Side-chain replacements in a nanobody against a plasmid stabilization protein

Target, a plasmid stabilization protein from Candidatus Kaiserbacteria (possibly a single domain): MDRNQKFLKRLSNKEFDAVEHILRKILVRDTSSLDIKKLSSYKDVYRVRIGSIRIIFLDTGNHTEVLEISRRSEKTYKDF

Starting nanobody (VHH): EVQLVESGGGLVQAGGSLRLSCVASGITGSIIFMAWYRQPPGNERDWVATIFRGGPLSADSVKGRFTVSRDNAKNTLYLQMNSLEPEDTATYYCWDLLTNIWGQGTLVTVSS

The predicted pose of the binder on its target:
């Protein structure tokens, strides 16, 4: 089972809904209210935070790809 | 291991309809966070639609014409495409957002 799949299975329903809500906003490019930061070490890679949860994603303008979902206390920013 | 296989593509006249299928093997549980993307000839991949636990979300360019749905018993994601236009011509890919696994794609050609 993929690491992101395992992570999502551990979330509460409220946390899952929050992650889903954020992903919906990213896909329709409604991101002005989101805590998003571009990761300067990578091309087109961003981080969004949702409480204790962090999503690392690629966004090239036409393609959005989730690279990692984790809790903010975990080490991240792996090779993408 | 997750594998995704698309089918249902073909040649269709403008105004017509097609239904694409994506059979997902190696997935346990419900189909969620799976998406359709398309790559028009000579262009980048564009997001089409994603199925979430709370229901589907579609790109504005296909809203009202394309419907994504799932059959968890068959591990299959569907894309119903209606009112097809020549600009819908593309290779359509199934994608699992959580594993970043792509299918091989199925070609849809819409003739005027």
């Amino acid at each position: 089972m993929d690491r992101n799949q395992k992570f999502l299975k551990r979330l509460s329903n409220k946390e899952f809904d929050a992650v889903e809500h954020i992903l919906r906003k990213i896909l329709v490019r409604d991101t002005s209210s989101l805590d998003i930061k571009k990761l300067s070490s990578y091309k087109d890679v961003y981080r969004v935070r949702i409480g204790s949860i962090r999503i690392i994603f690629l966004d090239t303008g036409n393609h959005t790809e989730v690279l990692e979902i984790s809790r903010r206390s975990e080490k991240t920013y792996k090779d993408f | 291991e997750v594998q995704l296989v698309e089918s249902g593509g073909g040649l269709v006249q403008a105004g017509g309809s097609l239904r694409l299928s994506c059979v997902a093997s190696g997935i346990t549980g419900s189909i969620i966070f799976m998406a359709w993307y398309r790559q028009p000839p000579g262009n980048e991949r564009d997001w089409v639609a994603t199925i979430f636990r709370g229901g589907p979300l579609s790109a504005d360019s296909v809203k009202g014409r394309f419907t994504v749905s799932r059959d968890n018993a068959k591990n299959t994601l569907y894309l119903q495409m209606n009112s097809l236009e020549p600009e819908d011509t593309a290779t359509y890919y199934c994608w699992d957002l959580l594993t970043n696994i792509w299918g091989q794609g199925t070609l849809v050609t819409v003739s005027s």

The site comprised a helical surface of the target, including L8, F16, D17, E20, L23, R24 and L27, and a neighbouring loop and strand running from N62 to L67. Numbering was sequential along each chain, not by an antibody scheme. All structures and binding outcomes were computer predictions rather than measurements. Each trial was compared with the template, the best design up to that point.

Trial 1 made the replacements L98I/N100R in CDR3, where L98 lay against target Q5 and L8, and N100 against target E65. Predicted binding was improved, and the variant became the template. I98 additionally reached target N4, while R100 formed a salt bridge with E65. Charge pairing was a plausible reason, although the two replacements were not separated.

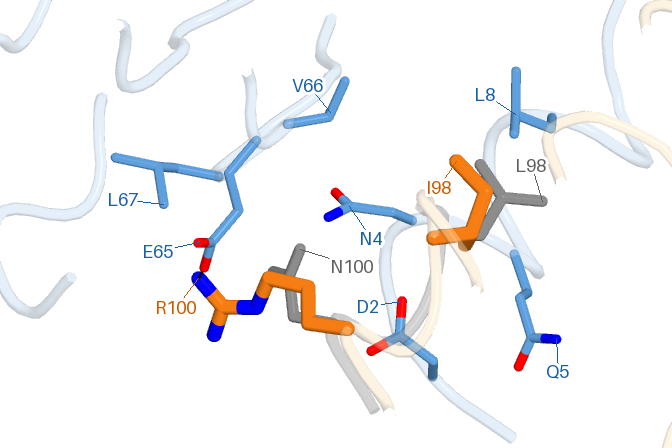
L98I/N100R near target N4, Q5, L8 and E65, with old side chains gray, new ones orange and target residues blue. Here and below, any dashes link polar atoms that lie close in one sampled model; the text goes by what most predictions agree on, which may be fewer bonds.

Trial 2 tested I32M/F52L. In CDR1, I32 touched target F16; in CDR2, F52 rested on target E20, L23, R24 and L27. Predicted binding was greatly reduced. M32 kept its contact, but L52 lost L23 and L27, suggesting that leucine was too small to cover this hydrophobic patch.

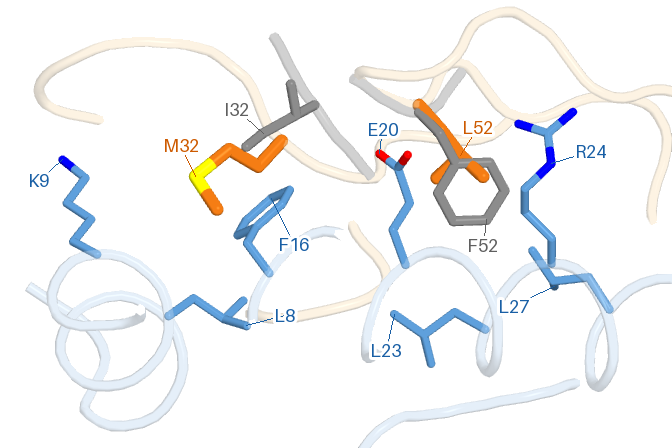
I32M/F52L with target F16, E20, L23, R24 and L27.

In trial 3, F33T replaced a CDR1 ring that contacted target L8, F16, E20 and L23. Predicted binding was reduced. T33 made no persistent contact, probably leaving nonpolar surface exposed that the ring had buried.

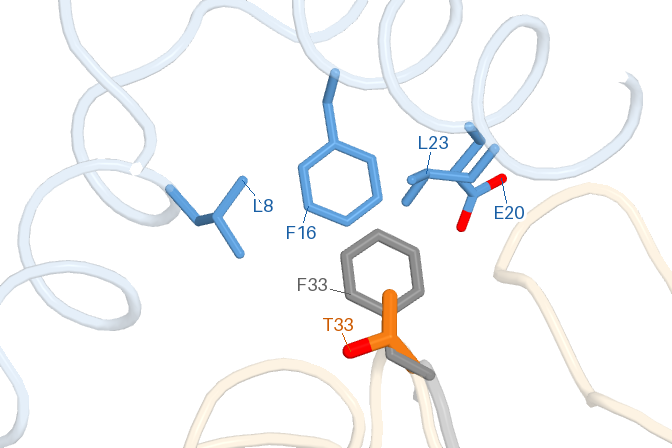
F33T with target L8, F16, E20 and L23.

Trial 4 introduced L57T in CDR2, where leucine met target R24, L27 and V28. Predicted binding was essentially unchanged, and leucine stayed. T57 touched only R24, but hydrogen-bonded to it. Either this bond offset the lost packing or that packing had contributed little.

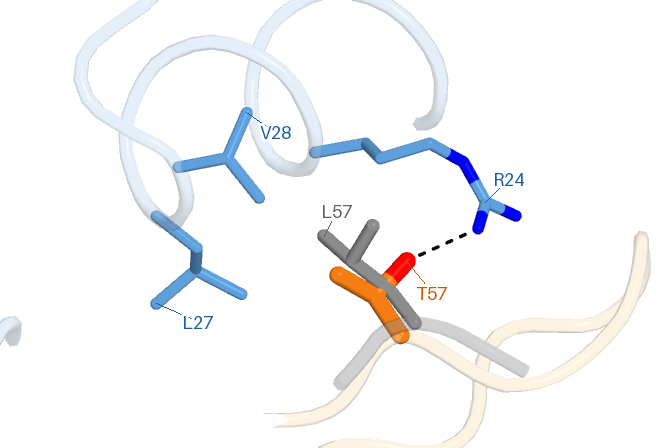
L57T with target R24, L27 and V28.

Trial 5 combined G54L/G55S/L97Y. The two CDR2 glycines made backbone hydrogen bonds to target E20 and R24, respectively, and L97 in CDR3 touched target V66. The variant showed greatly reduced predicted binding. Both bonds survived, but Y97 only grazed target L27, T64 and V66, and binder P56 lost a backbone bond to R24. A poorly fitting tyrosine or a less flexible CDR2 could have been responsible.

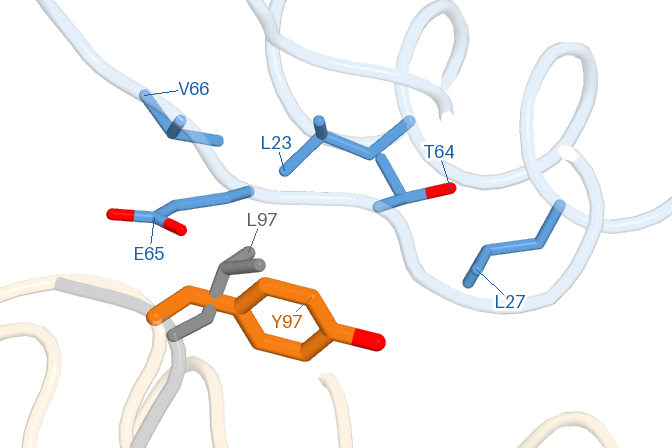
L97Y with target L23, L27, T64, E65 and V66.

Trial 6 tested R53K/R100E. R53 in CDR2 lay on target F16, formed a salt bridge with D17 and bonded to E20 through its backbone; R100 paired with target E65. Predicted binding was greatly reduced. The complex could not be modelled reliably, so contacts offered no explanation, though a glutamate facing E65 would be expected to repel it.

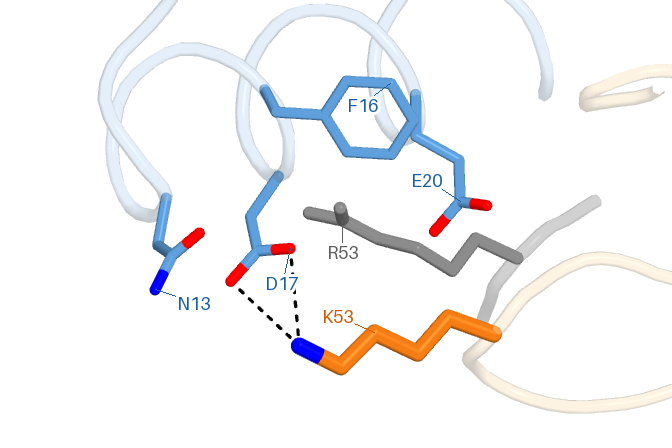
R53K with target N13, F16, D17 and E20.

Trial 7 made G54R alone, at the glycine whose backbone bonded to target E20. Predicted binding was improved, and R54 entered the template. The arginine preserved that bond, lay against E20 and formed a salt bridge with target D17. A second positive charge apparently suited this acidic stretch of helix.

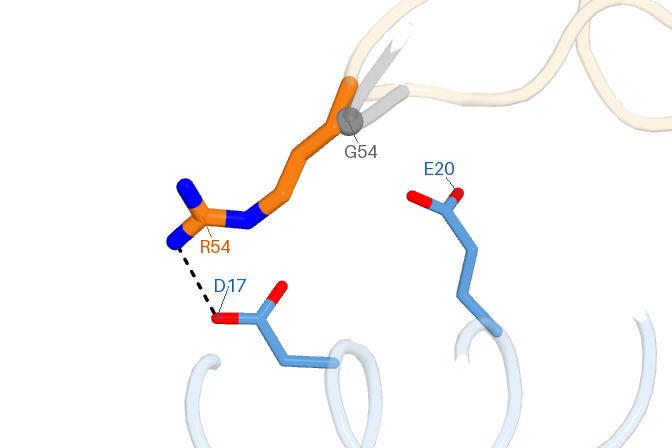
G54R with target D17 and E20.

In trial 8, I98F enlarged a residue that by then contacted target N4, Q5, L8 and V66. This reduced predicted binding. F98 gained target L23 and lost Q5. The exchange did not clearly explain the result, but the rigid ring may have fitted less well than a branched aliphatic chain.

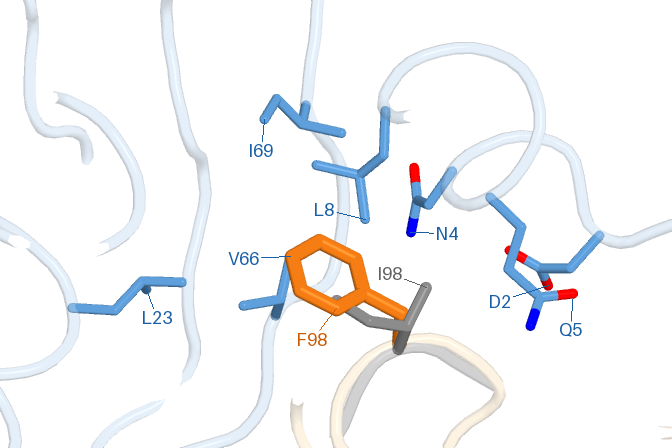
I98F with target N4, Q5, L8, L23 and V66.

Trial 9 introduced T28S/F33P in CDR1. T28 had no regular partner, whereas F33 covered target L8, F16, E20 and L23. Predicted binding was greatly reduced. S28 hydrogen-bonded to target K9, but P33 only brushed E20, and binder I32 lost target F16 while binder I31 gained it. Proline may have distorted the loop as well as removing the ring.

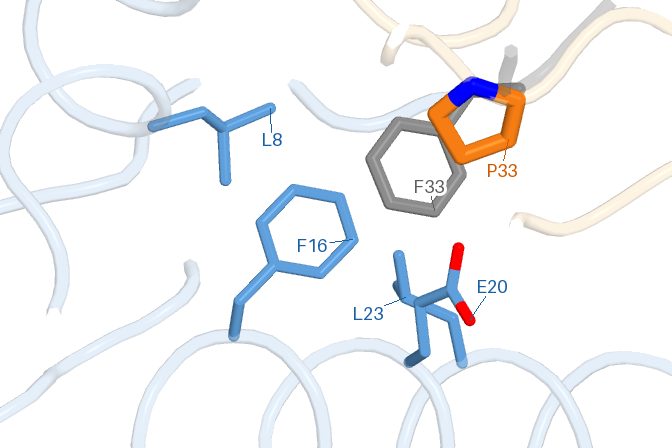
F33P with target L8, F16, E20 and L23.

Trial 10 combined F33K/F52D/W95L, replacing both phenylalanines around target E20 and L23 and a CDR3 tryptophan lying on target H63 and E65. Again, predicted binding was greatly reduced. The nanobody docked differently, with K33 paired to E20 and neither D52 nor L95 in lasting contact. A salt bridge seemed a poor substitute for so much aromatic packing.

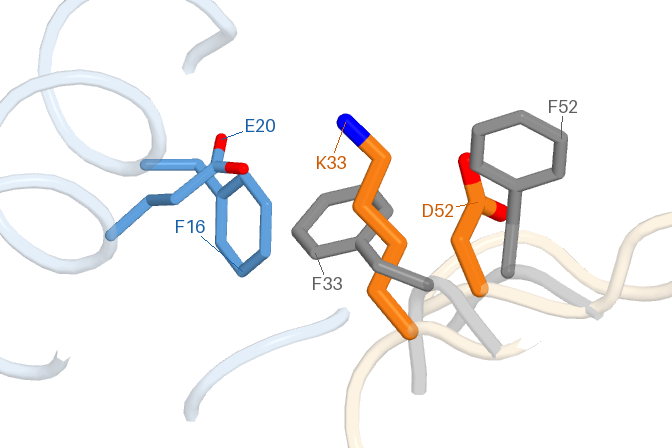
F33K/F52D with target F16 and E20, the two designs superimposed.

Trial 11 tested F33G/L97T, with F33 starting on the target's helical surface and L97 on target E65 and V66. Predicted binding was reduced. G33 had no stable contact and T97 kept only V66, while binder I32 gained target E20. As in trial 3, loss of the ring was a likely contributor.

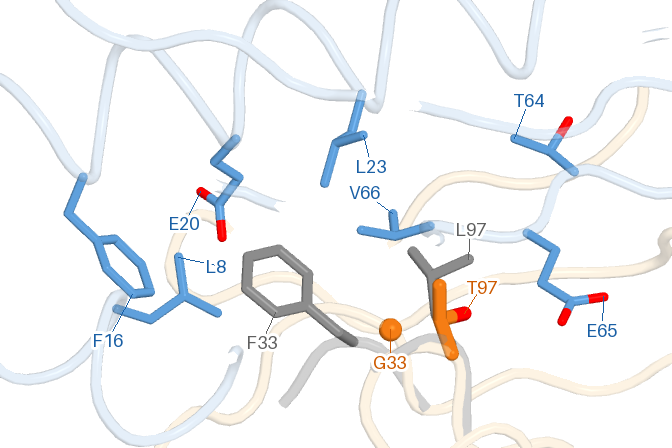
F33G/L97T with target L8, F16, E20, L23, E65 and V66.

Trial 12 made R53Q/R100P. R53 engaged target N13, F16, D17 and E20, and R100 engaged target E65 and L67. The pair reduced predicted binding. Q53 retained the F16 packing and the backbone bond to E20, and P100 still touched E65. Both salt bridges and the hydrogen bond to N13 were gone, however, and new CDR3 backbone bonds to target N4 and V66 apparently did not compensate.

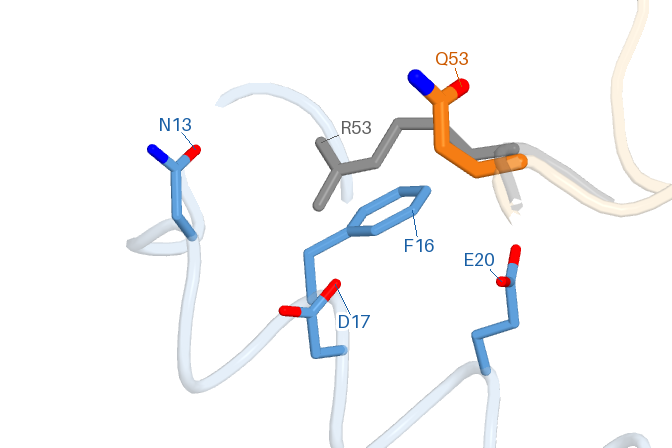
R53Q with target N13, F16, D17 and E20.

Trial 13 placed T99R in CDR3, where threonine touched target D2 and Q5. Predicted binding was about the same, so the template was kept. R99 contacted only Q5 and formed no salt bridge with D2, suggesting that a nearby acid did not by itself make a positive charge useful.

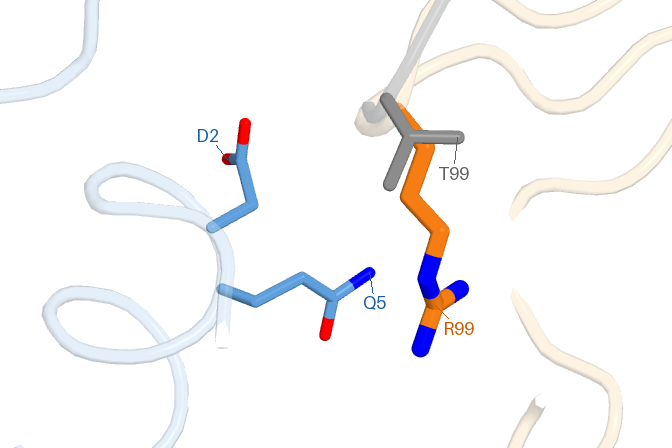
T99R with target D2 and Q5.

Trial 14 combined L57V/W95K/L97M. L57 contacted target R24, L27 and V28, W95 contacted target H63 and E65, and L97 contacted target E65 and V66. Predicted binding was improved, and all three replacements were carried forward. V57 touched only R24, while K95 kept the tryptophan's partners and added a salt bridge with E65. M97 reached target L23, L27, T64 and V66 and made a backbone-to-backbone hydrogen bond with V66. In the binder framework, Y37 bonded to the T64 backbone and D46 and W47 to target N62, in place of earlier bonds to H63 and N62. Closer fitting along the strand probably helped, but no single replacement could be credited.

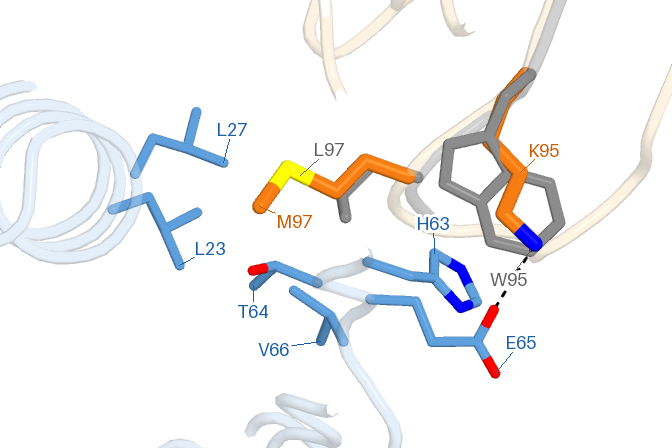
W95K/L97M with target L23, L27, H63, T64, E65 and V66.

In trial 15, M97E altered the methionine spanning target L23, L27, T64 and V66. Predicted binding was reduced. E97 scarcely met V66, and the backbone bond and the three framework bonds just described were lost. A carboxylate was presumably ill suited to this largely nonpolar space beside target E65.

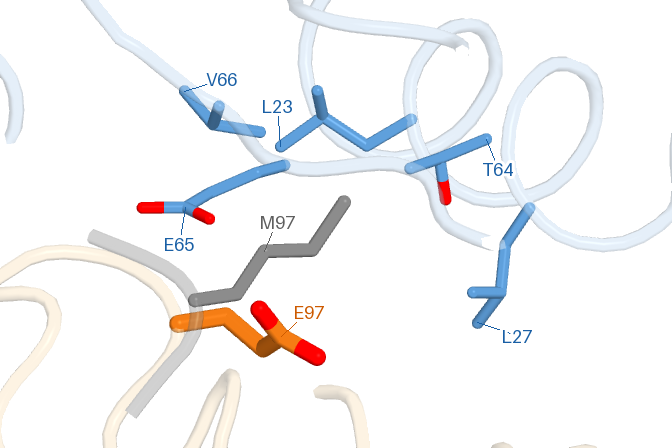
M97E with target L23, L27, T64, E65 and V66.

Trial 16 introduced I32D at the residue touching target F16. Predicted binding was effectively unchanged, and isoleucine was retained. D32 made only marginal contact with F16, so packing here seemed dispensable. This also pointed to F52L as the likelier cause of the loss in trial 2.

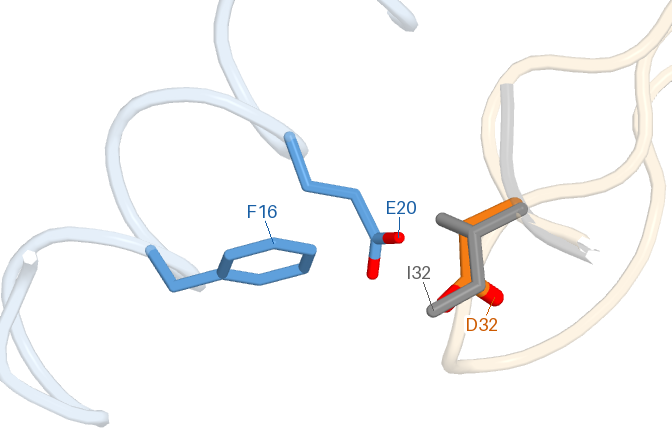
I32D with target F16 and E20.

Trial 17 tested F52N/V57R/I98Q. F52 covered target E20, L23, R24 and L27, V57 touched target R24, and I98 contacted target N4, Q5, L8 and V66. Predicted binding was greatly reduced. No dependable binding arrangement emerged, leaving the cause unresolved. Two hydrophobic side chains had become amides, and an arginine beside R24 may have added repulsion.

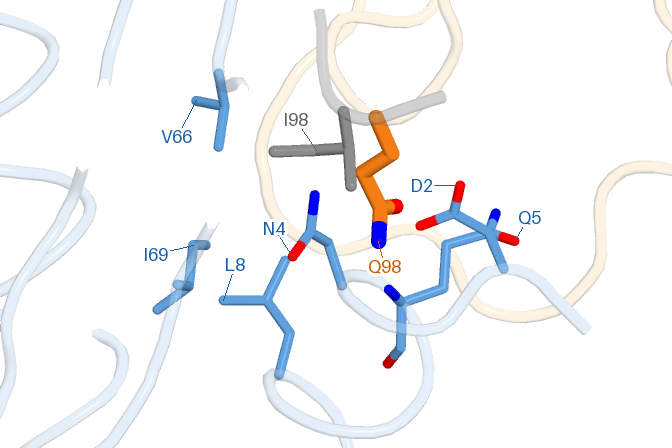
I98Q laid onto the template's pose, with target N4, Q5, L8 and V66.

Trial 18 made F33N/F52M at the two rings sharing target E20 and L23. The result was greatly reduced predicted binding. N33 only skimmed target F16, E20 and L23, M52 missed target L27, and binder M97 lost target L23 and T64. The smaller side chains probably left the helical surface poorly covered.

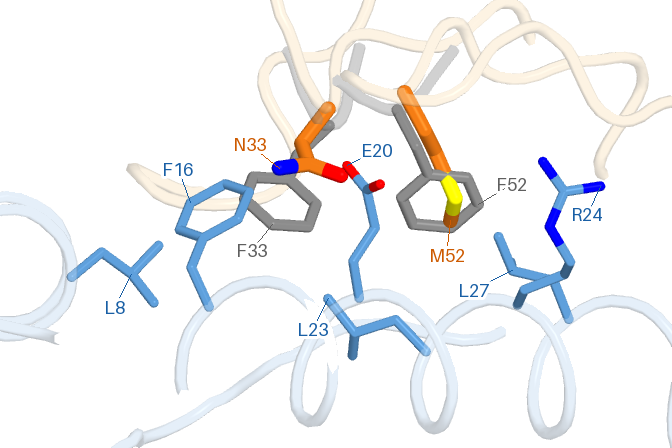
F33N/F52M with target L8, F16, E20, L23, R24 and L27.

The best design overall came from trial 14 and carried G54R/L57V/W95K/L97M/L98I/N100R. Its predicted binding was greatly improved over the start, and its interface was modelled with confidence.

Final nanobody: EVQLVESGGGLVQAGGSLRLSCVASGITGSIIFMAWYRQPPGNERDWVATIFRRGPVSADSVKGRFTVSRDNAKNTLYLQMNSLEPEDTATYYCKDMITRIWGQGTLVTVSS

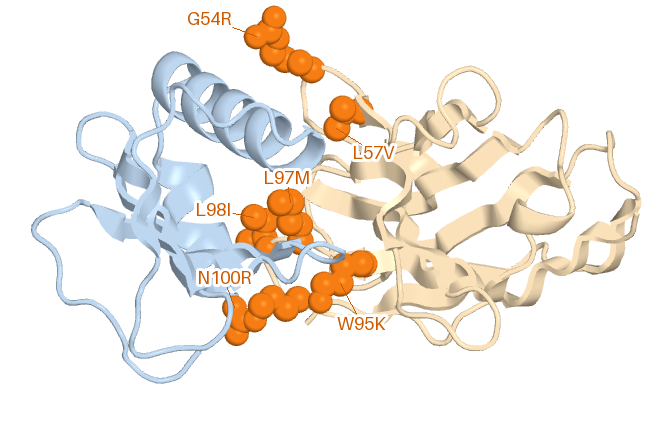
The whole final complex, with the target pale blue, the binder pale orange and side chains that differ from the start as orange spheres.

The predictions favored a hydrophobic centre flanked by positive charges. Binder F33 and F52 covered target L8, F16, L23 and L27, and every variant lacking either ring fared worse, although F52 was never replaced alone. Aliphatic residues suited CDR3, with M97 bridging the target's helix and strand and I98 lying by target L8 and V66. Binder R53 and R54 faced target D17 and E20, while K95 and R100 faced target E65. In the final model, salt bridges came from R53 and K95, with R54 and R100 contributing hydrogen bonds instead. Positions 32, 57 and 99 tolerated the single replacements tried there. The predictions argued against small or polar residues at 33 and 52, glutamate at 97 and phenylalanine at 98, and, on the weaker evidence of combined replacements, against proline at 33, tyrosine at 97 and giving up the arginines at 53 and 100.